Interviewer: The surface this 68-residue minibinder covers is a patch of strands and adjoining loops on a bacterial glyoxalase/fosfomycin resistance/dioxygenase domain-containing protein.

The target is: MANLNTVEIKSFVPAQDFELSQRFYQTIGFEMVSEFDGIAYFKSGSCSFLLQDFYEPVHCNNFLMHLLVEDAQSWYSFILGLNLDKEFGVKVTELIEQPWGMLEFCLTDPSGVLWRIGENQ

The starting binder is: GPVAEFDALYDRLMATEDSAEAMELLRQMVELVKRYGAKGRERKFRQAAARVERLYDKGVRQDFRDNQ

Backbone model:
């Protein structure tokens, strides 16, 4: 019988400025586990992704990451306290209880990647 | 009846490209589900929510681009 067990699945997140994006993700609490040859591996608990030194505007402007968290209010307060706009020029929405049952906010990374960060209600 | 009302809201929601209108229609559908339940309409309700999420994401993304 073939072993079809999986270990992990990861997205390749684009970066217009690879080093700036690395600093951004470290600033918002992801650990950069390794970096080699234009790929940086980021983790937070059981969540992970790859940051790639690759940028195409149509691709990046349509790239969406959804981070489900245990406490969206804590994440929101943490993100606001970082004052990300000065160093990274990124934007954050307000924290909203959406009609689809998610307490969430949105955040861009420096390349325009959209992150929805939320908690199921 | 509430079944006919739900279906009418669903049809309007699937026809609109306006994020604010879609959001309001979904809110009305949520109220119907809270009051009468969603038995037999769970798939339509999930589809409506997914569409509104997508329209919302597009709107946020556009708003960020317009303000850069």
């Amino acid at each position: 019988m073939a072993n079809l067990n999986t270990v992990e699945i990861k997205s390749f997140v684009p970066a217009q400025d690879f080093e700036l994006s690395q600093r951004f993700y470290q600033t918002i609490g992801f650990e950069m586990v390794s970096e080699f040859d234009g790929i940086a591996y980021f983790k937070s608990g059981s969540c992970s992704f790859l940051l790639q030194d690759f940028y195409e505007p149509v691709h990046c402007n349509n790239f969406l990451m959804h981070l489900l968290v245990e406490d969206a209010q804590s994440w929101y307060s943490f993100i606001l306290g970082l004052n990300l706009d000065k160093e990274f020029g990124v934007k954050v929405t307000e924290l909203i209880e959406q009609p689809w049952g998610m307490l969430e906010f949105c955040l861009t990374d420096p390349s325009g990647v959209l992150w929805r960060i939320g908690e199921n209600q | 009846g509430p079944v006919a009302e739900f279906d009418a809201l669903y049809d309007r929601l699937m026809a609109t490209e306006d994020s604010a209108e879609a959001m309001e229609l979904l809110r009305q559908m949520v109220e119907l589900v809270k009051r009468y339940g969603a038995k037999g309409r769970e798939r339509k309700f999930r589809q409506a929510a997914a569409r509104v999420e997508r329209l919302y994401d597009k709107g946020v993304r556009q708003d960020f681009r317009d303000n850069q």

How do they meet?

Designer: Every structure and change in binding here is computed, not measured. The binder's second helix rests on the target's P99 and W100 loop. Its third runs from target W100, Q98 and R116 across C106 and L114 to K91. Each round mutates the reference, the best design so far.

Interviewer: Would D57K be a gain or a loss for binding?

Designer: A predicted loss. Binder D57 forms a salt bridge with target R116, and lysine would put like charges together. Repulsion is plausible, though the variant has no reliable modelled placement.

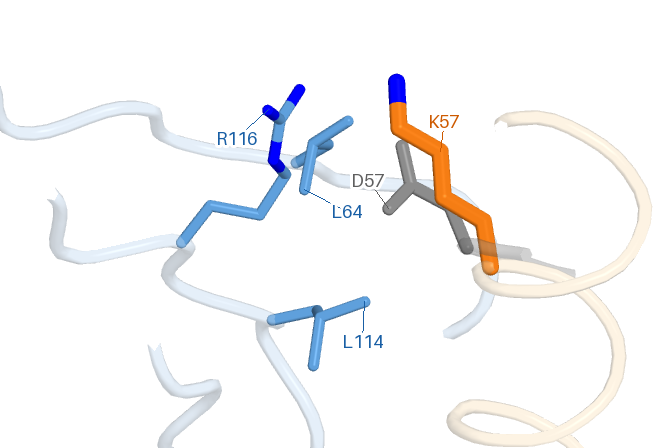
D57K, with the old side chain gray, the new one orange, and target L64, L114 and R116 blue. The close-ups each come from a single predicted structure, whose polar contacts are dashed; the description keeps to bonds found in a majority of the models.

Interviewer: Would V52M/R61I be worth keeping?

Designer: No, predicted binding declines. Binder V52 touches target W100, while binder R61 hydrogen-bonds to the backbone of target N61 and F63. Isoleucine's side chain cannot make those bonds and methionine may crowd W100, but the new geometry is uncertain and either could be responsible.

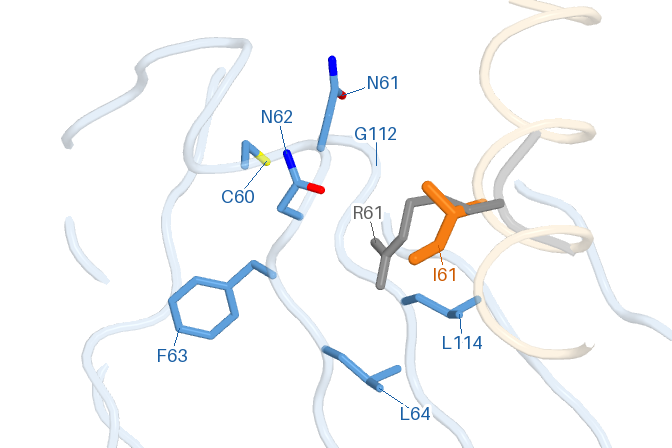
R61I beside target N61, N62, F63 and L114.

Interviewer: Does E53K/R61I hurt binding?

Designer: Yes, it is expected to. Binder E53 hydrogen-bonds to target W100 and pairs with target R116. Reversing that charge while removing binder R61's hydrogen bonds could disturb both sites, though no dependable structure shows how.

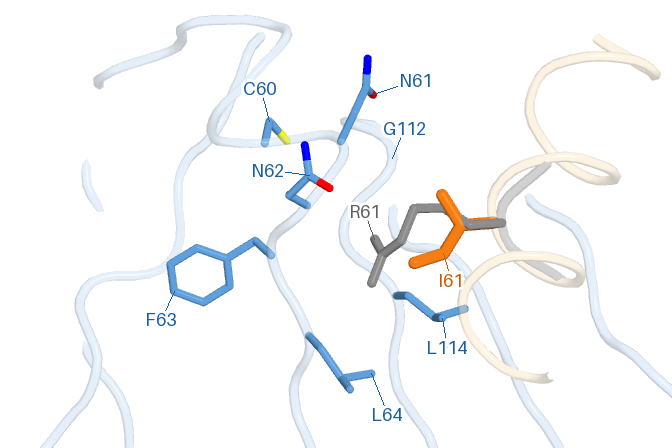
R61I, laid onto the earlier design's pose, near target N61, N62 and F63.

Interviewer: Is L26F deleterious?

Designer: No, it is predicted to be advantageous, and it enters the reference. Leucine on the second helix touches only target P99, whereas phenylalanine also reaches W100. The broader ring probably suits the flat faces of proline and tryptophan, outweighing binder R61's lost packing against target N61.

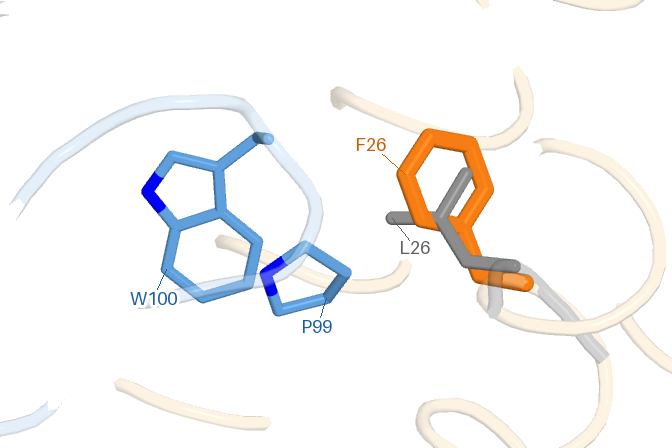
L26F beside target P99 and W100.

Interviewer: Does V60M gain or lose affinity against that reference?

Designer: It loses a great deal of predicted affinity. Binder V60, on the third helix, sits against target T93 and C106. The variant cannot be placed with confidence, but methionine may be too long for that space.

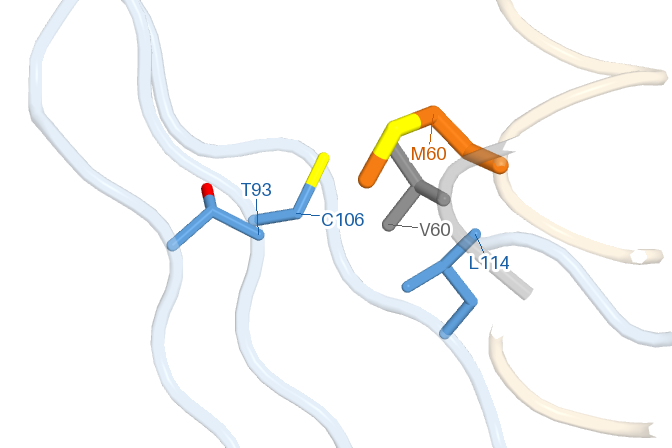
V60M near target T93, C106 and L114.

Interviewer: Would Y56F/F64L be a gain or a loss?

Designer: A computed loss. Binder Y56 hydrogen-bonds to target Q98, and binder F64 covers target K91, V92, T93, T108 and L114. The mutations remove a hydroxyl and an aromatic ring, respectively. Either could matter, and the resulting contacts are unclear.

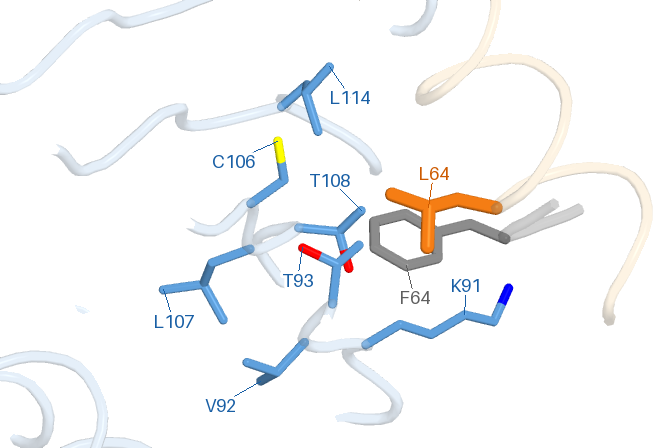
F64L among target K91, V92, T93, T108 and L114.

Interviewer: If V52A/D57T were adopted, would it be worth keeping?

Designer: Yes, modelled binding improves, and both mutations carry forward. Alanine only grazes target W100, where valine packs against it. Threonine trades the salt bridge to target R116 for a hydrogen bond and adds packing on target L64, plausibly because it offers both a hydroxyl and a methyl. Binder E53 also gains packing on R116, and binder R61 a bond to target N62's backbone. Neither mutation can take sole credit.

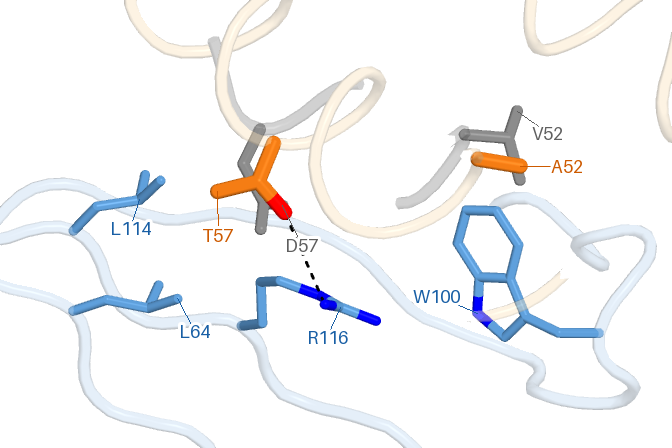
V52A/D57T with target L64, W100, L114 and R116.

Interviewer: Does M23Y/A52V hurt binding?

Designer: No, predicted binding is essentially unchanged, so the reference stays. Tyrosine keeps methionine's contacts with target P99 and W100 and adds a hydrogen bond to Q98, while valine restores packing on W100. The contacts do not explain why these additions bring no benefit.

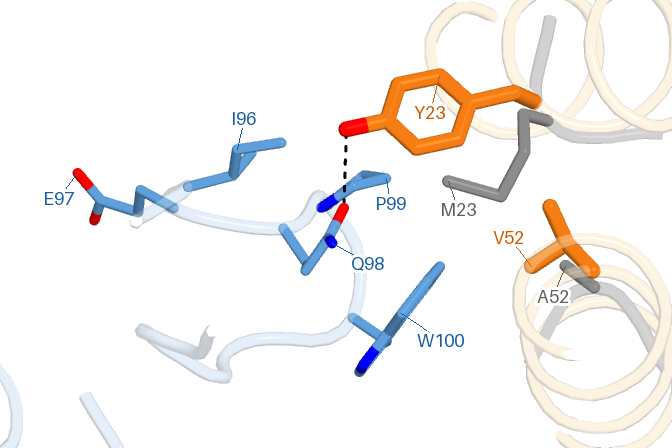
M23Y/A52V near target Q98, P99 and W100.

Interviewer: Is D63Y deleterious?

Designer: No, it is computed to be neutral and is not kept. Although this position is on the third helix, neither aspartate nor tyrosine makes lasting contact with the target.

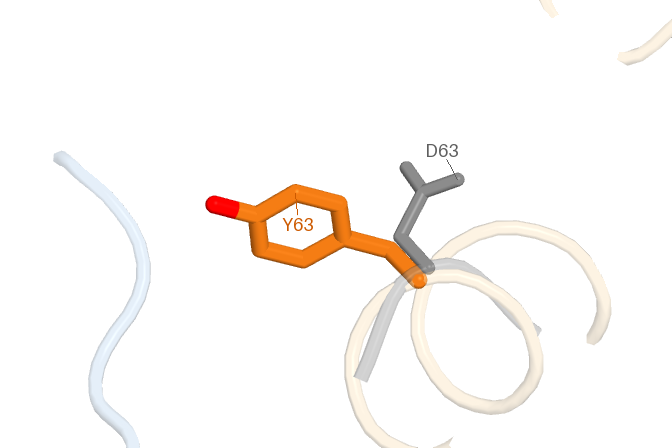
D63Y, with no target residue close enough to draw.

Interviewer: Does Y56I gain or lose affinity?

Designer: Predicted affinity falls sharply. Binder Y56 lies against target Q98 and W100 as well as hydrogen-bonding to Q98. Isoleucine lacks the ring, reach and hydroxyl, a likely explanation, although its placement is unresolved.

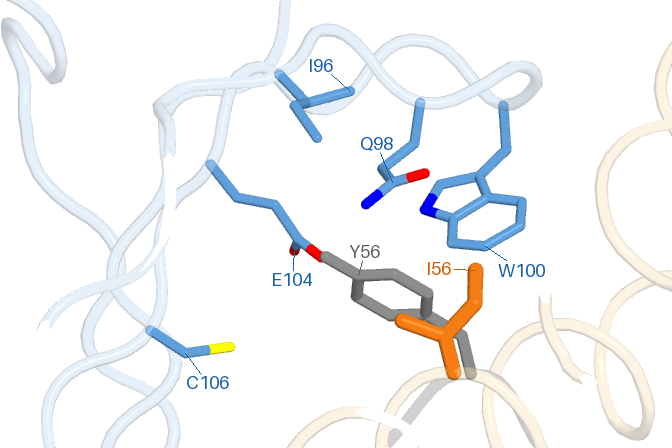
Y56I near target Q98, W100 and C106.

Interviewer: Would R61V be a gain or a loss?

Designer: A predicted loss. Valine still touches target L114 but gives up arginine's packing on target N62 and its bonds to the backbone of N61, N62 and F63. New packing by binder T57, V60 and R65 apparently cannot compensate.

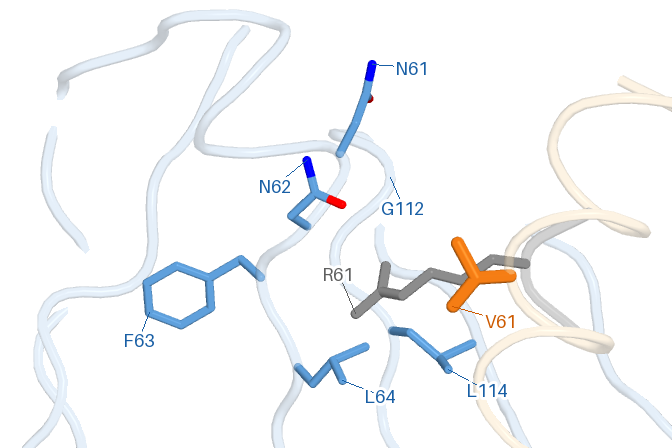
R61V beside target N61, N62, F63 and L114.

Interviewer: Would Y56Q/R61V be worth keeping?

Designer: No, computed binding declines steeply, with no trustworthy arrangement of the complex. The drop exceeds that of R61V alone, suggesting that glutamine, though able to hydrogen-bond, cannot replace tyrosine's ring against target Q98 and W100.

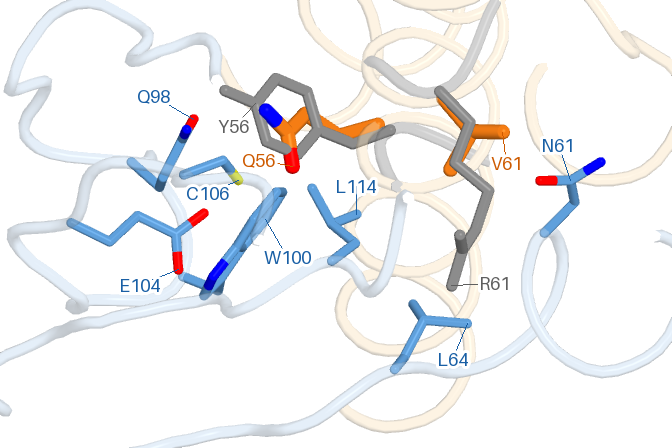
Y56Q/R61V with target N61, Q98, W100 and L114.

Interviewer: Does V30M/R61M hurt binding?

Designer: Yes, in the prediction it does. Binder position 30 touches target P99 either way, though binder R27 loses its contact there. Binder M61 preserves packing on target N62 and L114 but loses the backbone bonds. Together with R61V, that suggests packing alone is insufficient, though V30M may contribute.

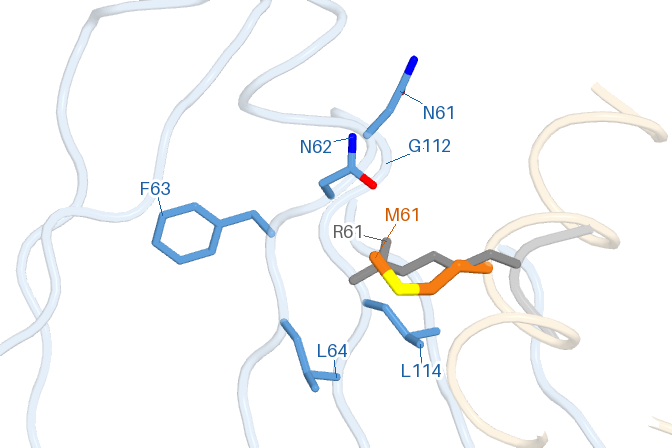
R61M beside target N61, N62, F63 and L114.

Interviewer: Is M23L/E53Q deleterious?

Designer: No, it is modelled as advantageous, and both mutations join the reference. Leucine retains the contacts with target P99 and W100. Glutamine stays against W100 and replaces the salt bridge to target R116 with a hydrogen bond, so a negative charge seems unnecessary. Binder V60 gains contact with target T93, while binder R61 loses its bond to target N62. Which mutation helps is unresolved.

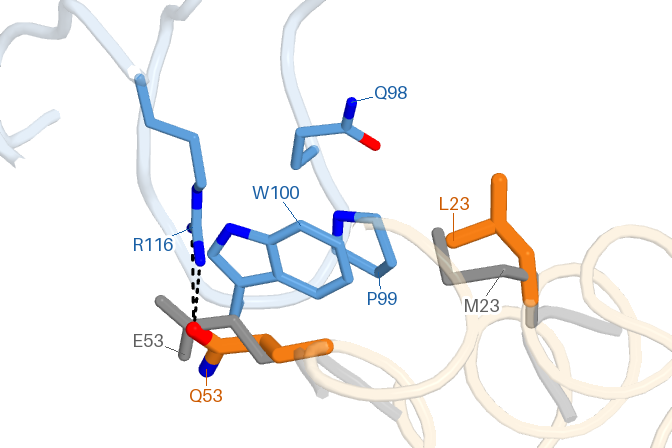
M23L/E53Q with target P99, W100 and R116.

Interviewer: Does L23V gain or lose affinity?

Designer: It gains predicted affinity and becomes the reference. Both side chains touch target P99 and W100, so the contacts do not explain the gain. The shorter valine may fit the loop more comfortably.

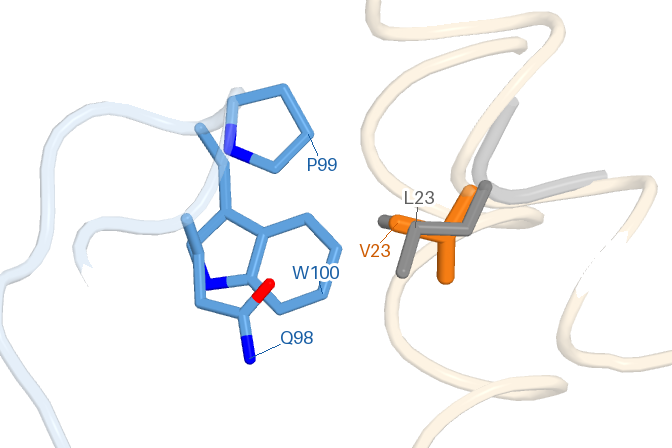
L23V near target Q98, P99 and W100.

Interviewer: Would R12A be a gain or a loss?

Designer: Neither one, by prediction, and the reference stands. This position is on the binder's first helix, where neither side chain steadily engages the target.

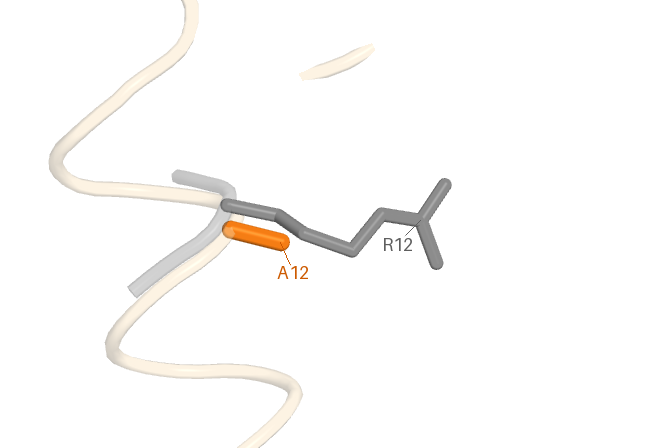
R12A, with no target residue near enough to show.

Interviewer: Would F64N be worth keeping?

Designer: No, expected binding declines. Asparagine keeps contact with target K91 and hydrogen-bonds to T108, but loses phenylalanine's packing on V92, T93, T108 and L114. The polar bond probably cannot repay that lost coverage.

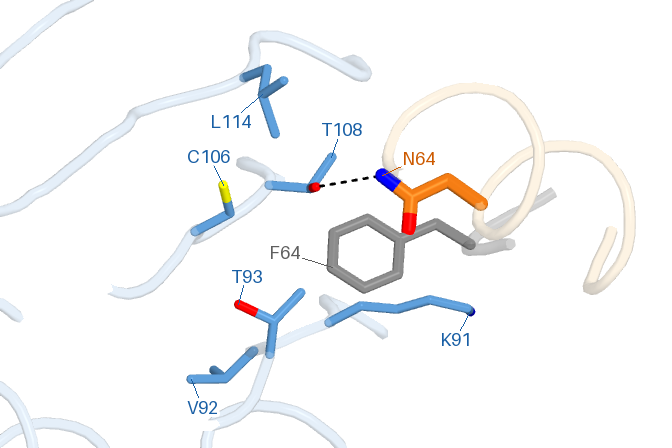
F64N among target K91, V92, T93, T108 and L114.

Interviewer: Which design comes out best overall?

Designer: The one carrying M23V/L26F/V52A/E53Q/D57T. It is predicted to bind far better than the start, with a confidently modelled interface.

Its sequence is: GPVAEFDALYDRLMATEDSAEAVELFRQMVELVKRYGAKGRERKFRQAAARAQRLYTKGVRQDFRDNQ

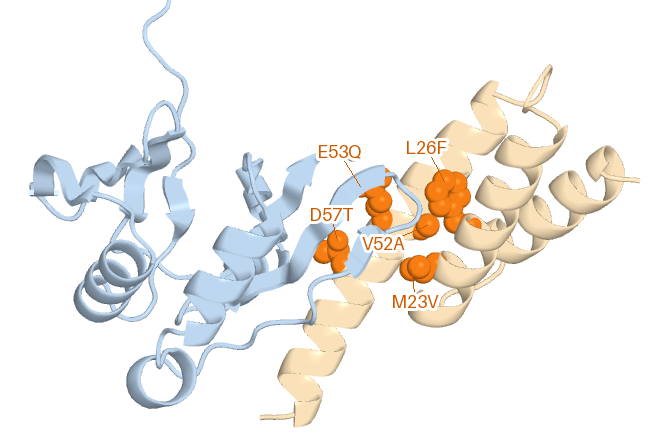
The final complex, target pale blue and binder pale orange, with side chains that differ from the start as orange spheres.

Interviewer: What does this target want from a binder?

Designer: The predictions favor keeping four anchors on the binder's third helix: Y56, a ring with a hydroxyl, against target Q98 and W100; compact V60 against target T93 and C106; R61, donating hydrogen bonds to the backbone around target N61 and F63; and aromatic F64 spanning target K91, V92, T93, T108 and L114.

At the target's P99 and W100 loop, they favor an aromatic ring at binder position 26 and a small hydrophobic residue at 23, with alanine sufficient at 52. Near target R116, they favor neutral polar side chains at binder 53 and 57, though that evidence comes from paired mutations. They argue against positive charge facing R116, a longer side chain at binder 60, losing the rings at 56 or 64, and a purely hydrophobic residue at 61.